Point variants of a nanobody against a phage protein

The starting design is a 125-residue nanobody (VHH) modelled against a largely helical surface of a phage protein.

Target sequence: MKLTKQEQAVIISTFISMLGTDLVNERIDKQKLESVLPIFNEMEDNTTPKQRREAMVSLLDKTIDEFLKQ

Starting binder sequence: EVQLVESGGGVVQPGGSLRLSCAASGFTFSDNSMSWVRQAPGKGPEWVSSILSSGGQTLYADSVKGRFTISRDNSKNTLYLQMNSLRPEDTALYYCARDVSGILDWLGNLEIPHSSQGTLVTVSS

Backbone model:
Amino acid sequence: MKLTKQEQAVIISTFISMLGTDLVNERIDKQKLESVLPIFNEMEDNTTPKQRREAMVSLLDKTIDEFLKQ
Amino acid sequence: EVQLVESGGGVVQPGGSLRLSCAASGFTFSDNSMSWVRQAPGKGPEWVSSILSSGGQTLYADSVKGRFTISRDNSKNTLYLQMNSLRPEDTALYYCARDVSGILDWLGNLEIPHSSQGTLVTVSS
């Protein structure tokens, strides 16, 4: 399954929100998290809220298709 | 115990300046990226700026680029926000955080930490 950068960003932002910042700061490698920050900043500059919602829809659709494969 | 204590807020006129500070304790400050987050009256939280652990890279929301400067002093465990050319829309409670606030803001999931009191900035003529 091939994901766009924006679809990957949806996964990252959603899971950090669901896990909570305390758990993420405790369990996820801090250098990995730090490396992601500039990419999100660039994407904030280059995307609209509508485009981010479209990435959410696209990711859901692709994931459902993959989940239904036998 | 992780503690983040913000200070330096106040009342200023449009075009004025303020410098916010955040004193950190209870974790290894130099290992953590830090952020400023603000919440205006009646609005949701908004990511303002982030600085990487070394202080070598800074990130800003479009609404504050060119006016605000984030910095850190790892020897003092202190985060700073220099705010210049202040506007009424900058009026908010300002909080510091050690987390990935810019990532959470991207989908509108940013929340203010429960244990943080913030520092109030009021820009009013």
């Amino acid at each position: 399954m091939k994901l766009t950068k924006q679809e990957q960003a949806v996964i990252i932002s959603t899971f950090i929100s669901m896990l909570g910042t305390d758990l993420v700061n405790e369990r996820i490698d801090k250098q990995k998290l730090e490396s992601v920050l500039p990419i999100f900043n660039e994407m904030e500059d280059n995307t609209t809220p509508k485009q981010r919602r479209e990435a959410m829809v696209s990711l859901l659709d692709k994931t459902i298709d993959e989940f239904l494969k036998q | 115990e992780v503690q983040l204590v913000e200070s330096g807020g106040g009342v200023v006129q449009p075009g004025g300046s303020l410098r916010l500070s955040c004193a950190a304790s209870g974790f290894t400050f130099s290992d953590n990226s830090m952020s400023w987050v603000r919440q205006a009256p009646g609005k949701g939280p908004e990511w303002v700026s982030s600085i990487l652990s070394s202080g070598g890279q800074t990130l800003y929301a479009d609404s504050v680029k060119g006016r605000f400067t984030i910095s850190r002093d790892n020897s003092k465990n202190t985060l700073y926000l220099q705010m210049n050319s202040l506007r009424p829309e900058d009026t908010a409670l300002y909080y510091c955080a050690r987390d990935v606030s810019g990532i959470l803001d991207w989908l509108g999931n940013l929340e203010i930490p429960h244990s943080s009191q913030g520092t109030l900035v009021t820009v009013s003529s």

Numbering is sequential along each chain and follows no antibody scheme. In the binder's third hypervariable loop, I103 lies against target S13, I16, L37 and F40, while W106 spans target Q6, A9, V10, F40, M43, E44 and R52. Elsewhere, binder L59 rests on target L37, P38 and N41, binder S33 and S53 hydrogen-bond to target E34, and binder K65 forms a salt bridge with target D45.

All structures and effects on binding are computed, not measured. Each design adds one mutation to the current lead, initially the starting design, and is compared with it.

1. I103G removes a binder side chain that touches target S13, I16, L37 and F40, at a position whose backbone hydrogen-bonds to S13. Assessed against the target, the variant shows a predicted loss in affinity. It cannot be placed reliably, so its contacts are unknown. Glycine probably leaves a hydrophobic patch uncovered and loosens the loop.

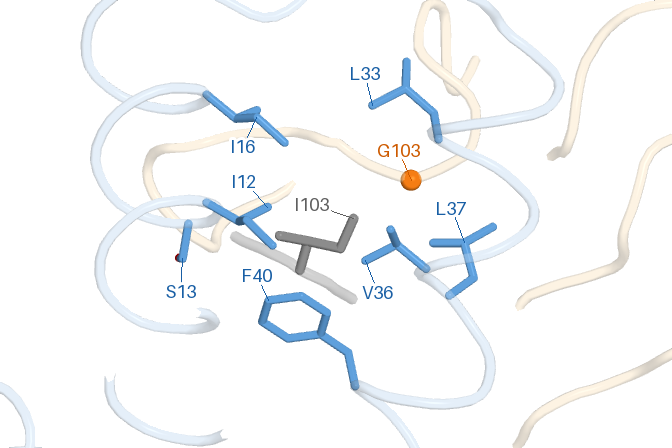
I103G laid onto the starting design's pose, with the old side chain in gray, the new residue in orange and target residues, including I16, L37 and F40, in blue. Dashes in these pictures mark polar contacts in a single prediction; the description keeps to bonds found in a majority of the models.

2. L104W enlarges a binder leucine that lies against target I16 and S17. The variant is predicted to lose affinity. Its binding geometry is uncertain, but the indole may be too bulky to fit beside this helix.

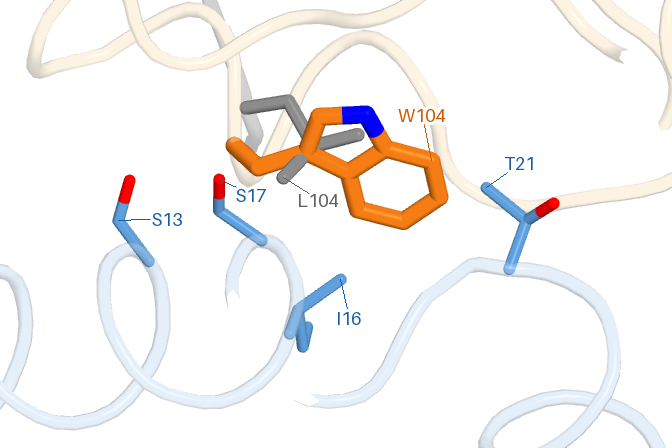
L104W with target S13, I16, S17 and T21.

3. S53A removes the hydroxyl from a binder serine that hydrogen-bonds to target E34 through both side chain and backbone. The modelled interface binds about as well as before, and the mutation is not kept. A53 retains the backbone bond, and binder S54 forms new hydrogen bonds to E34, which may compensate. Binder Q57 loses contact with target P38.

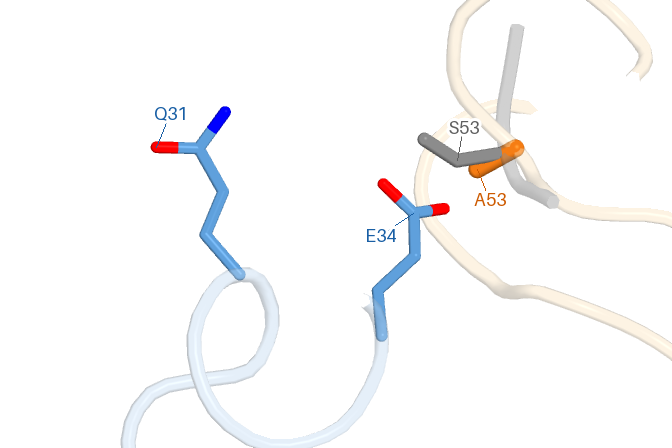
S53A with target Q31 and E34.

4. L104A shortens the binder leucine that contacts target I16 and S17. The mutation is expected to leave affinity about intact, and the current lead stands. A104 touches only S17, while binder W106 and N109 part from target Q6 and S17, respectively. Taken with L104W, this suggests a position that contributes little but has limited room.

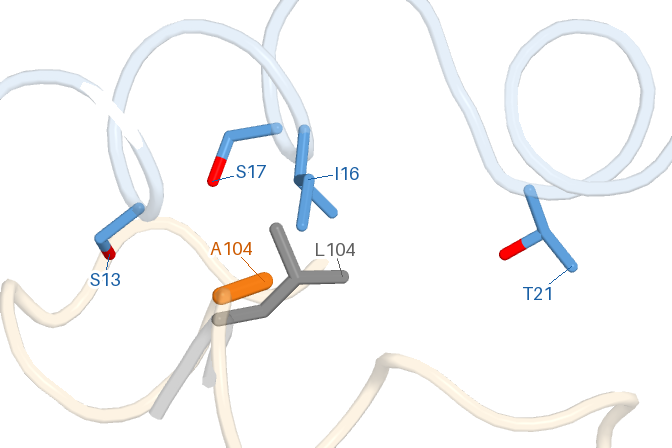
L104A with target S13, I16, S17 and T21.

5. I103F puts an aromatic ring where the binder's isoleucine meets target S13, I16, L37 and F40. In silico, affinity declines relative to the current lead. No dependable arrangement of the complex emerges. Since glycine also fares worse, the site may select for shape as well as hydrophobicity.

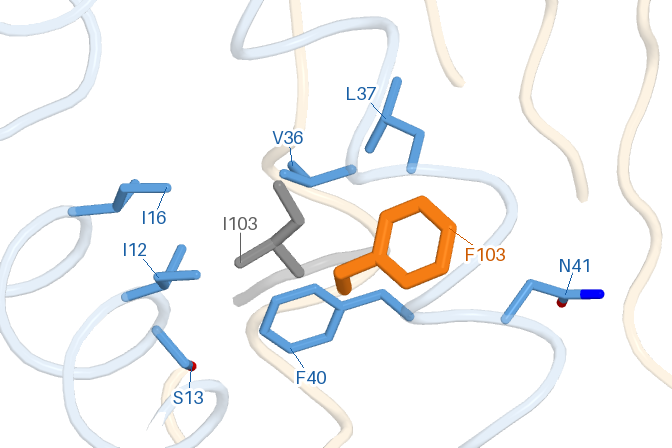
I103F among target I12, I16, V36, L37 and F40.

6. G102I adds a side chain at a binder position with no persistent target contact. The variant shows a large computed gain in affinity and becomes the current lead. I102 lies against target L37, F40 and N41. In addition, binder R98 reaches target N25, binder I103 reaches target I12, and binder W106 hydrogen-bonds to T47 in a target loop. The isoleucine probably buries more of the hydrophobic helix face, and its branched side chain may also steady the binder loop.

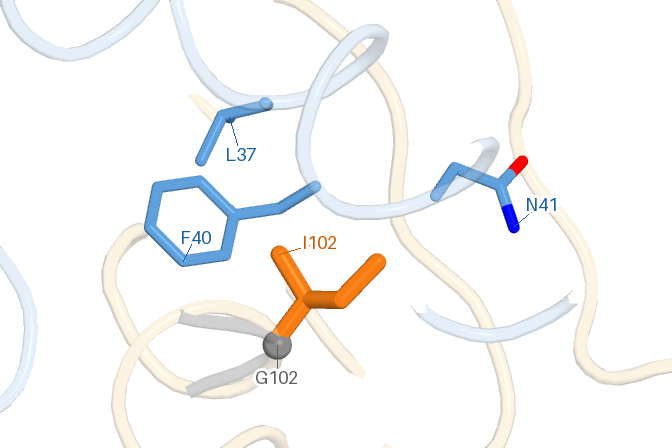
G102I with target L37, F40 and N41.

7. L59T places a shorter, polar residue where the binder's leucine covers target L37, P38 and N41. The variant suffers a large predicted loss of affinity. T59 retains only the N41 contact, which suggests that leucine's nonpolar reach to L37 and P38 is what matters here.

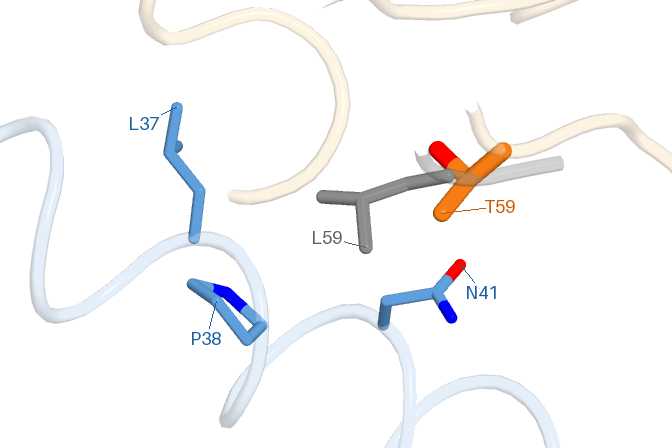
L59T with target L37, P38 and N41.

8. S33D replaces a binder serine that hydrogen-bonds to target E34. The modelled interface binds worse. D33 still touches E34, but the hydrogen bond gives way to two neighbouring negative charges, which probably repel. Binder N32 also loses a hydrogen bond that it makes to target K30 in the current lead, and binder R98 and I103 part from target N25 and V36, respectively. New contacts from binder S54 to target E34 and binder L107 to target M56 apparently do not compensate.

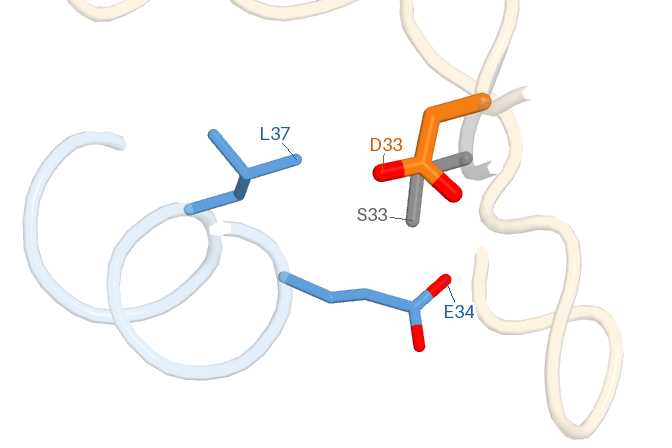
S33D with target E34 and L37.

9. Q57V substitutes valine for a binder glutamine that rests against target P38. Affinity is expected to stay about the same, and the mutation is not carried forward. V57 makes no lasting target contact, so the contact with P38 from this position seems dispensable.

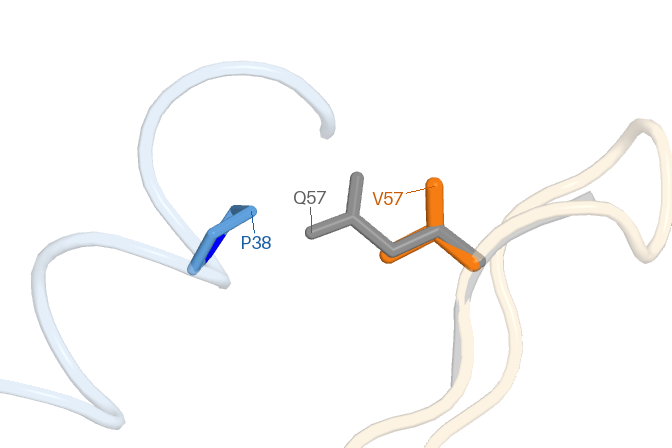
Q57V with target P38.

10. L107M exchanges a binder leucine touching target V10 and S13 for a longer, unbranched residue. Computed affinity falls below that of the current lead. M107 keeps both contacts and adds target M56, so the contacts do not explain the decline. The cost of ordering a more flexible side chain is one possibility.

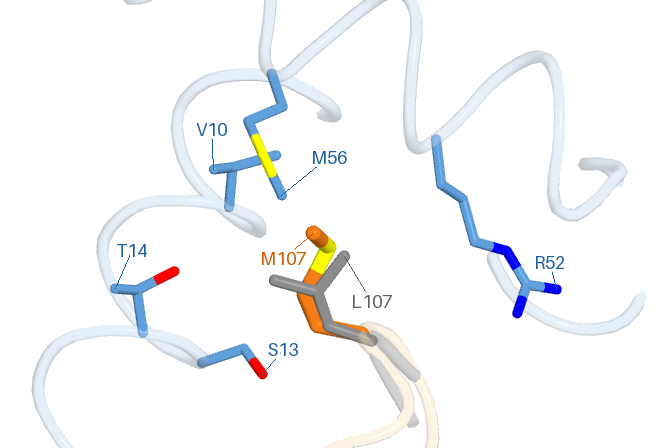
L107M with target V10, S13, T14, R52 and M56.

11. S33L puts a nonpolar side chain in place of the binder serine that hydrogen-bonds to target E34. Against the target, the variant shows a predicted loss in affinity. Binder L33 touches target E34 and L37, and binder V100 and L107 gain target L37 and M56, respectively. However, the serine's hydrogen bond is gone, as are those from binder N32 to target K30 and binder W106 to target T47, and binder I103 leaves target V36. Together with S33D, this points to a preference for a small hydrogen-bond donor.

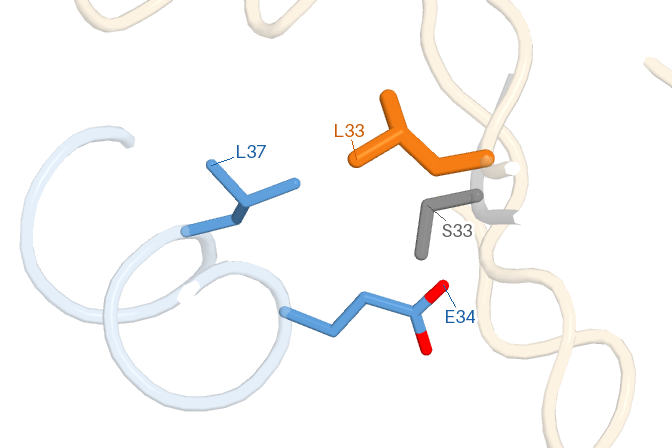
S33L with target E34 and L37.

12. I103F is now made in the G102I background, where binder I103 contacts target I12, S13, I16, V36, L37 and F40. The variant is predicted to lose affinity by a wide margin. F103 keeps the backbone hydrogen bond to S13 and the contacts with I16, V36, L37 and F40, but no longer fits closely against I12 or S13. Binder W106 loses its bond to target T47, while binder L107 gains target M56. The flat ring probably matches this site less well than a branched chain.

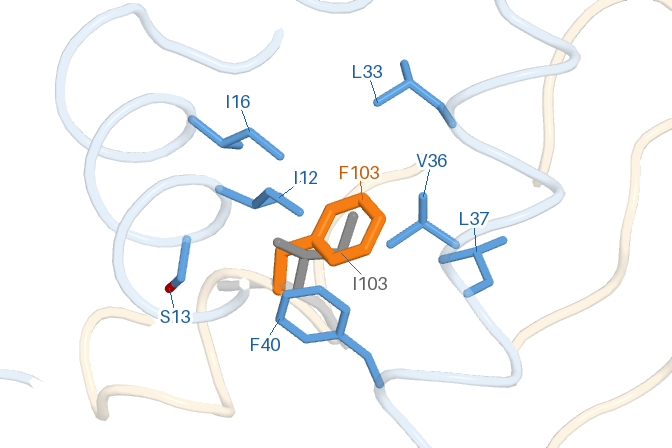
I103F among target I12, S13, I16, V36, L37 and F40.

13. N109L replaces a binder asparagine that touches target S17 with a nonpolar residue of similar size. The modelled interface binds better, and this design, carrying G102I+N109L, becomes the current lead. L109 contacts target T14 as well as S17, and binder L107 reaches target M56. Leucine plausibly extends the buried surface along the helix, where threonine offers a methyl group. The M56 contact also appears in poorer designs, so it is unlikely to explain the gain alone.

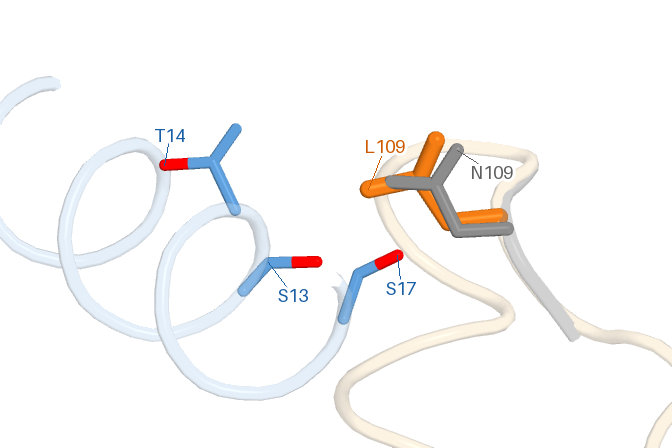
N109L with target S13, T14 and S17.

14. L107Y introduces a phenol ring where the binder's leucine meets target V10, S13 and M56. The mutation is expected to lower affinity sharply. Y107 keeps those contacts and adds target R52, and binder L109 gains target S13. Binder W106, however, loses its contact with target V10 and its hydrogen bonds to target T47 and R52, although it still lies against T47. The ring probably displaces this tryptophan. Given the methionine result, leucine's compact shape appears to suit the site.

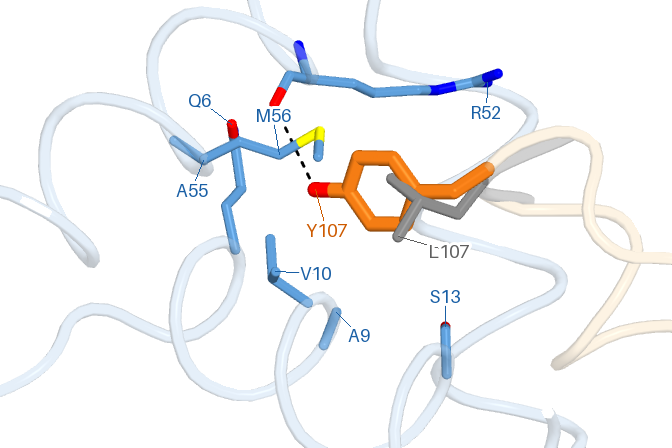
L107Y among target V10, S13, R52 and M56.

15. I103H places a polar ring where the binder's isoleucine lies among target I12, S13, I16, V36, L37 and F40. In silico, affinity drops far below that of the current lead. The placement is too uncertain to assign contacts. Histidine likely combines the shape mismatch inferred for phenylalanine with the cost of burying polar atoms.

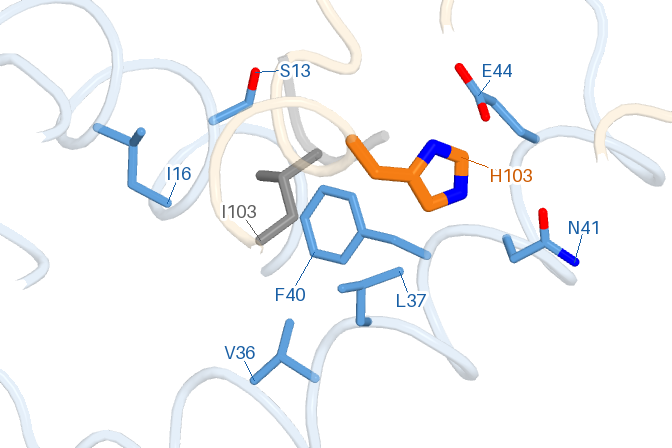
I103H among target S13, I16, V36, L37 and F40.

16. Q57G removes a binder side chain that only grazes target P38 in the current lead. The variant shows essentially no change in predicted affinity and is not kept. G57 has no consistent target contact, and binder N32 settles against target K30. As with valine, the result suggests that this side chain contributes little.

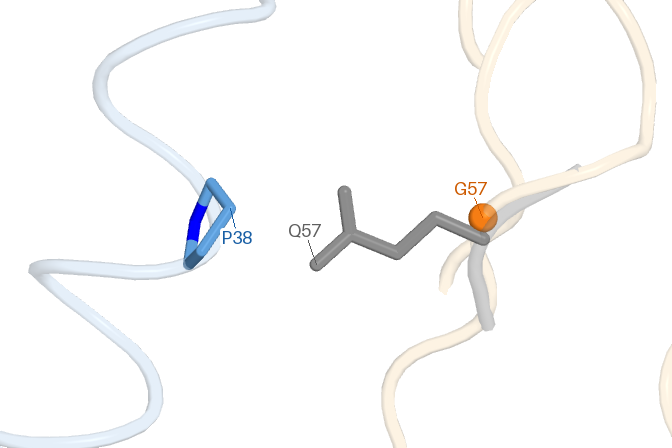
Q57G with target P38.

The best design overall is G102I+N109L, which has a confidently modelled interface and is predicted to bind far better than the starting design.

Final binder sequence: EVQLVESGGGVVQPGGSLRLSCAASGFTFSDNSMSWVRQAPGKGPEWVSSILSSGGQTLYADSVKGRFTISRDNSKNTLYLQMNSLRPEDTALYYCARDVSIILDWLGLLEIPHSSQGTLVTVSS

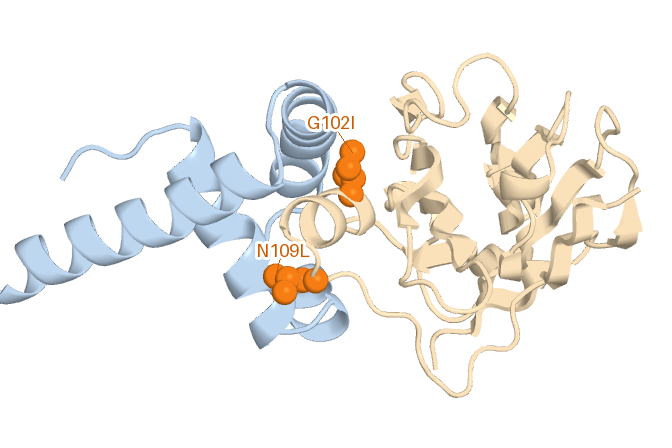
The final complex, with the target in pale blue, the binder in pale orange and the side chains of binder I102 and L109 as orange spheres.

The predictions favor a binder that covers the target's hydrophobic helix faces with branched aliphatic side chains. Binder I103 fills the site between target I12, I16, V36, L37 and F40, while binder I102 and L59 cover the adjoining surface formed by target L37, P38, F40 and N41. Leucine is also favored at binder 107, against target V10, S13 and M56, and at binder 109, against target T14 and S17. Binder W106 is not varied, but its broad contacts suggest leaving it undisturbed. Opposite target E34, the preferred residue at binder 33 is a small hydrogen-bonding serine.

The predictions disfavor glycine at binder 102, glycine or a ring at 103, a shorter polar residue at 59, methionine or tyrosine at 107, tryptophan at 104, and an acidic or larger nonpolar residue at 33. They tolerate alanine at 53 or 104 and valine or glycine at 57. Added contacts alone do not ensure better predicted binding, particularly when existing hydrogen bonds are lost in exchange.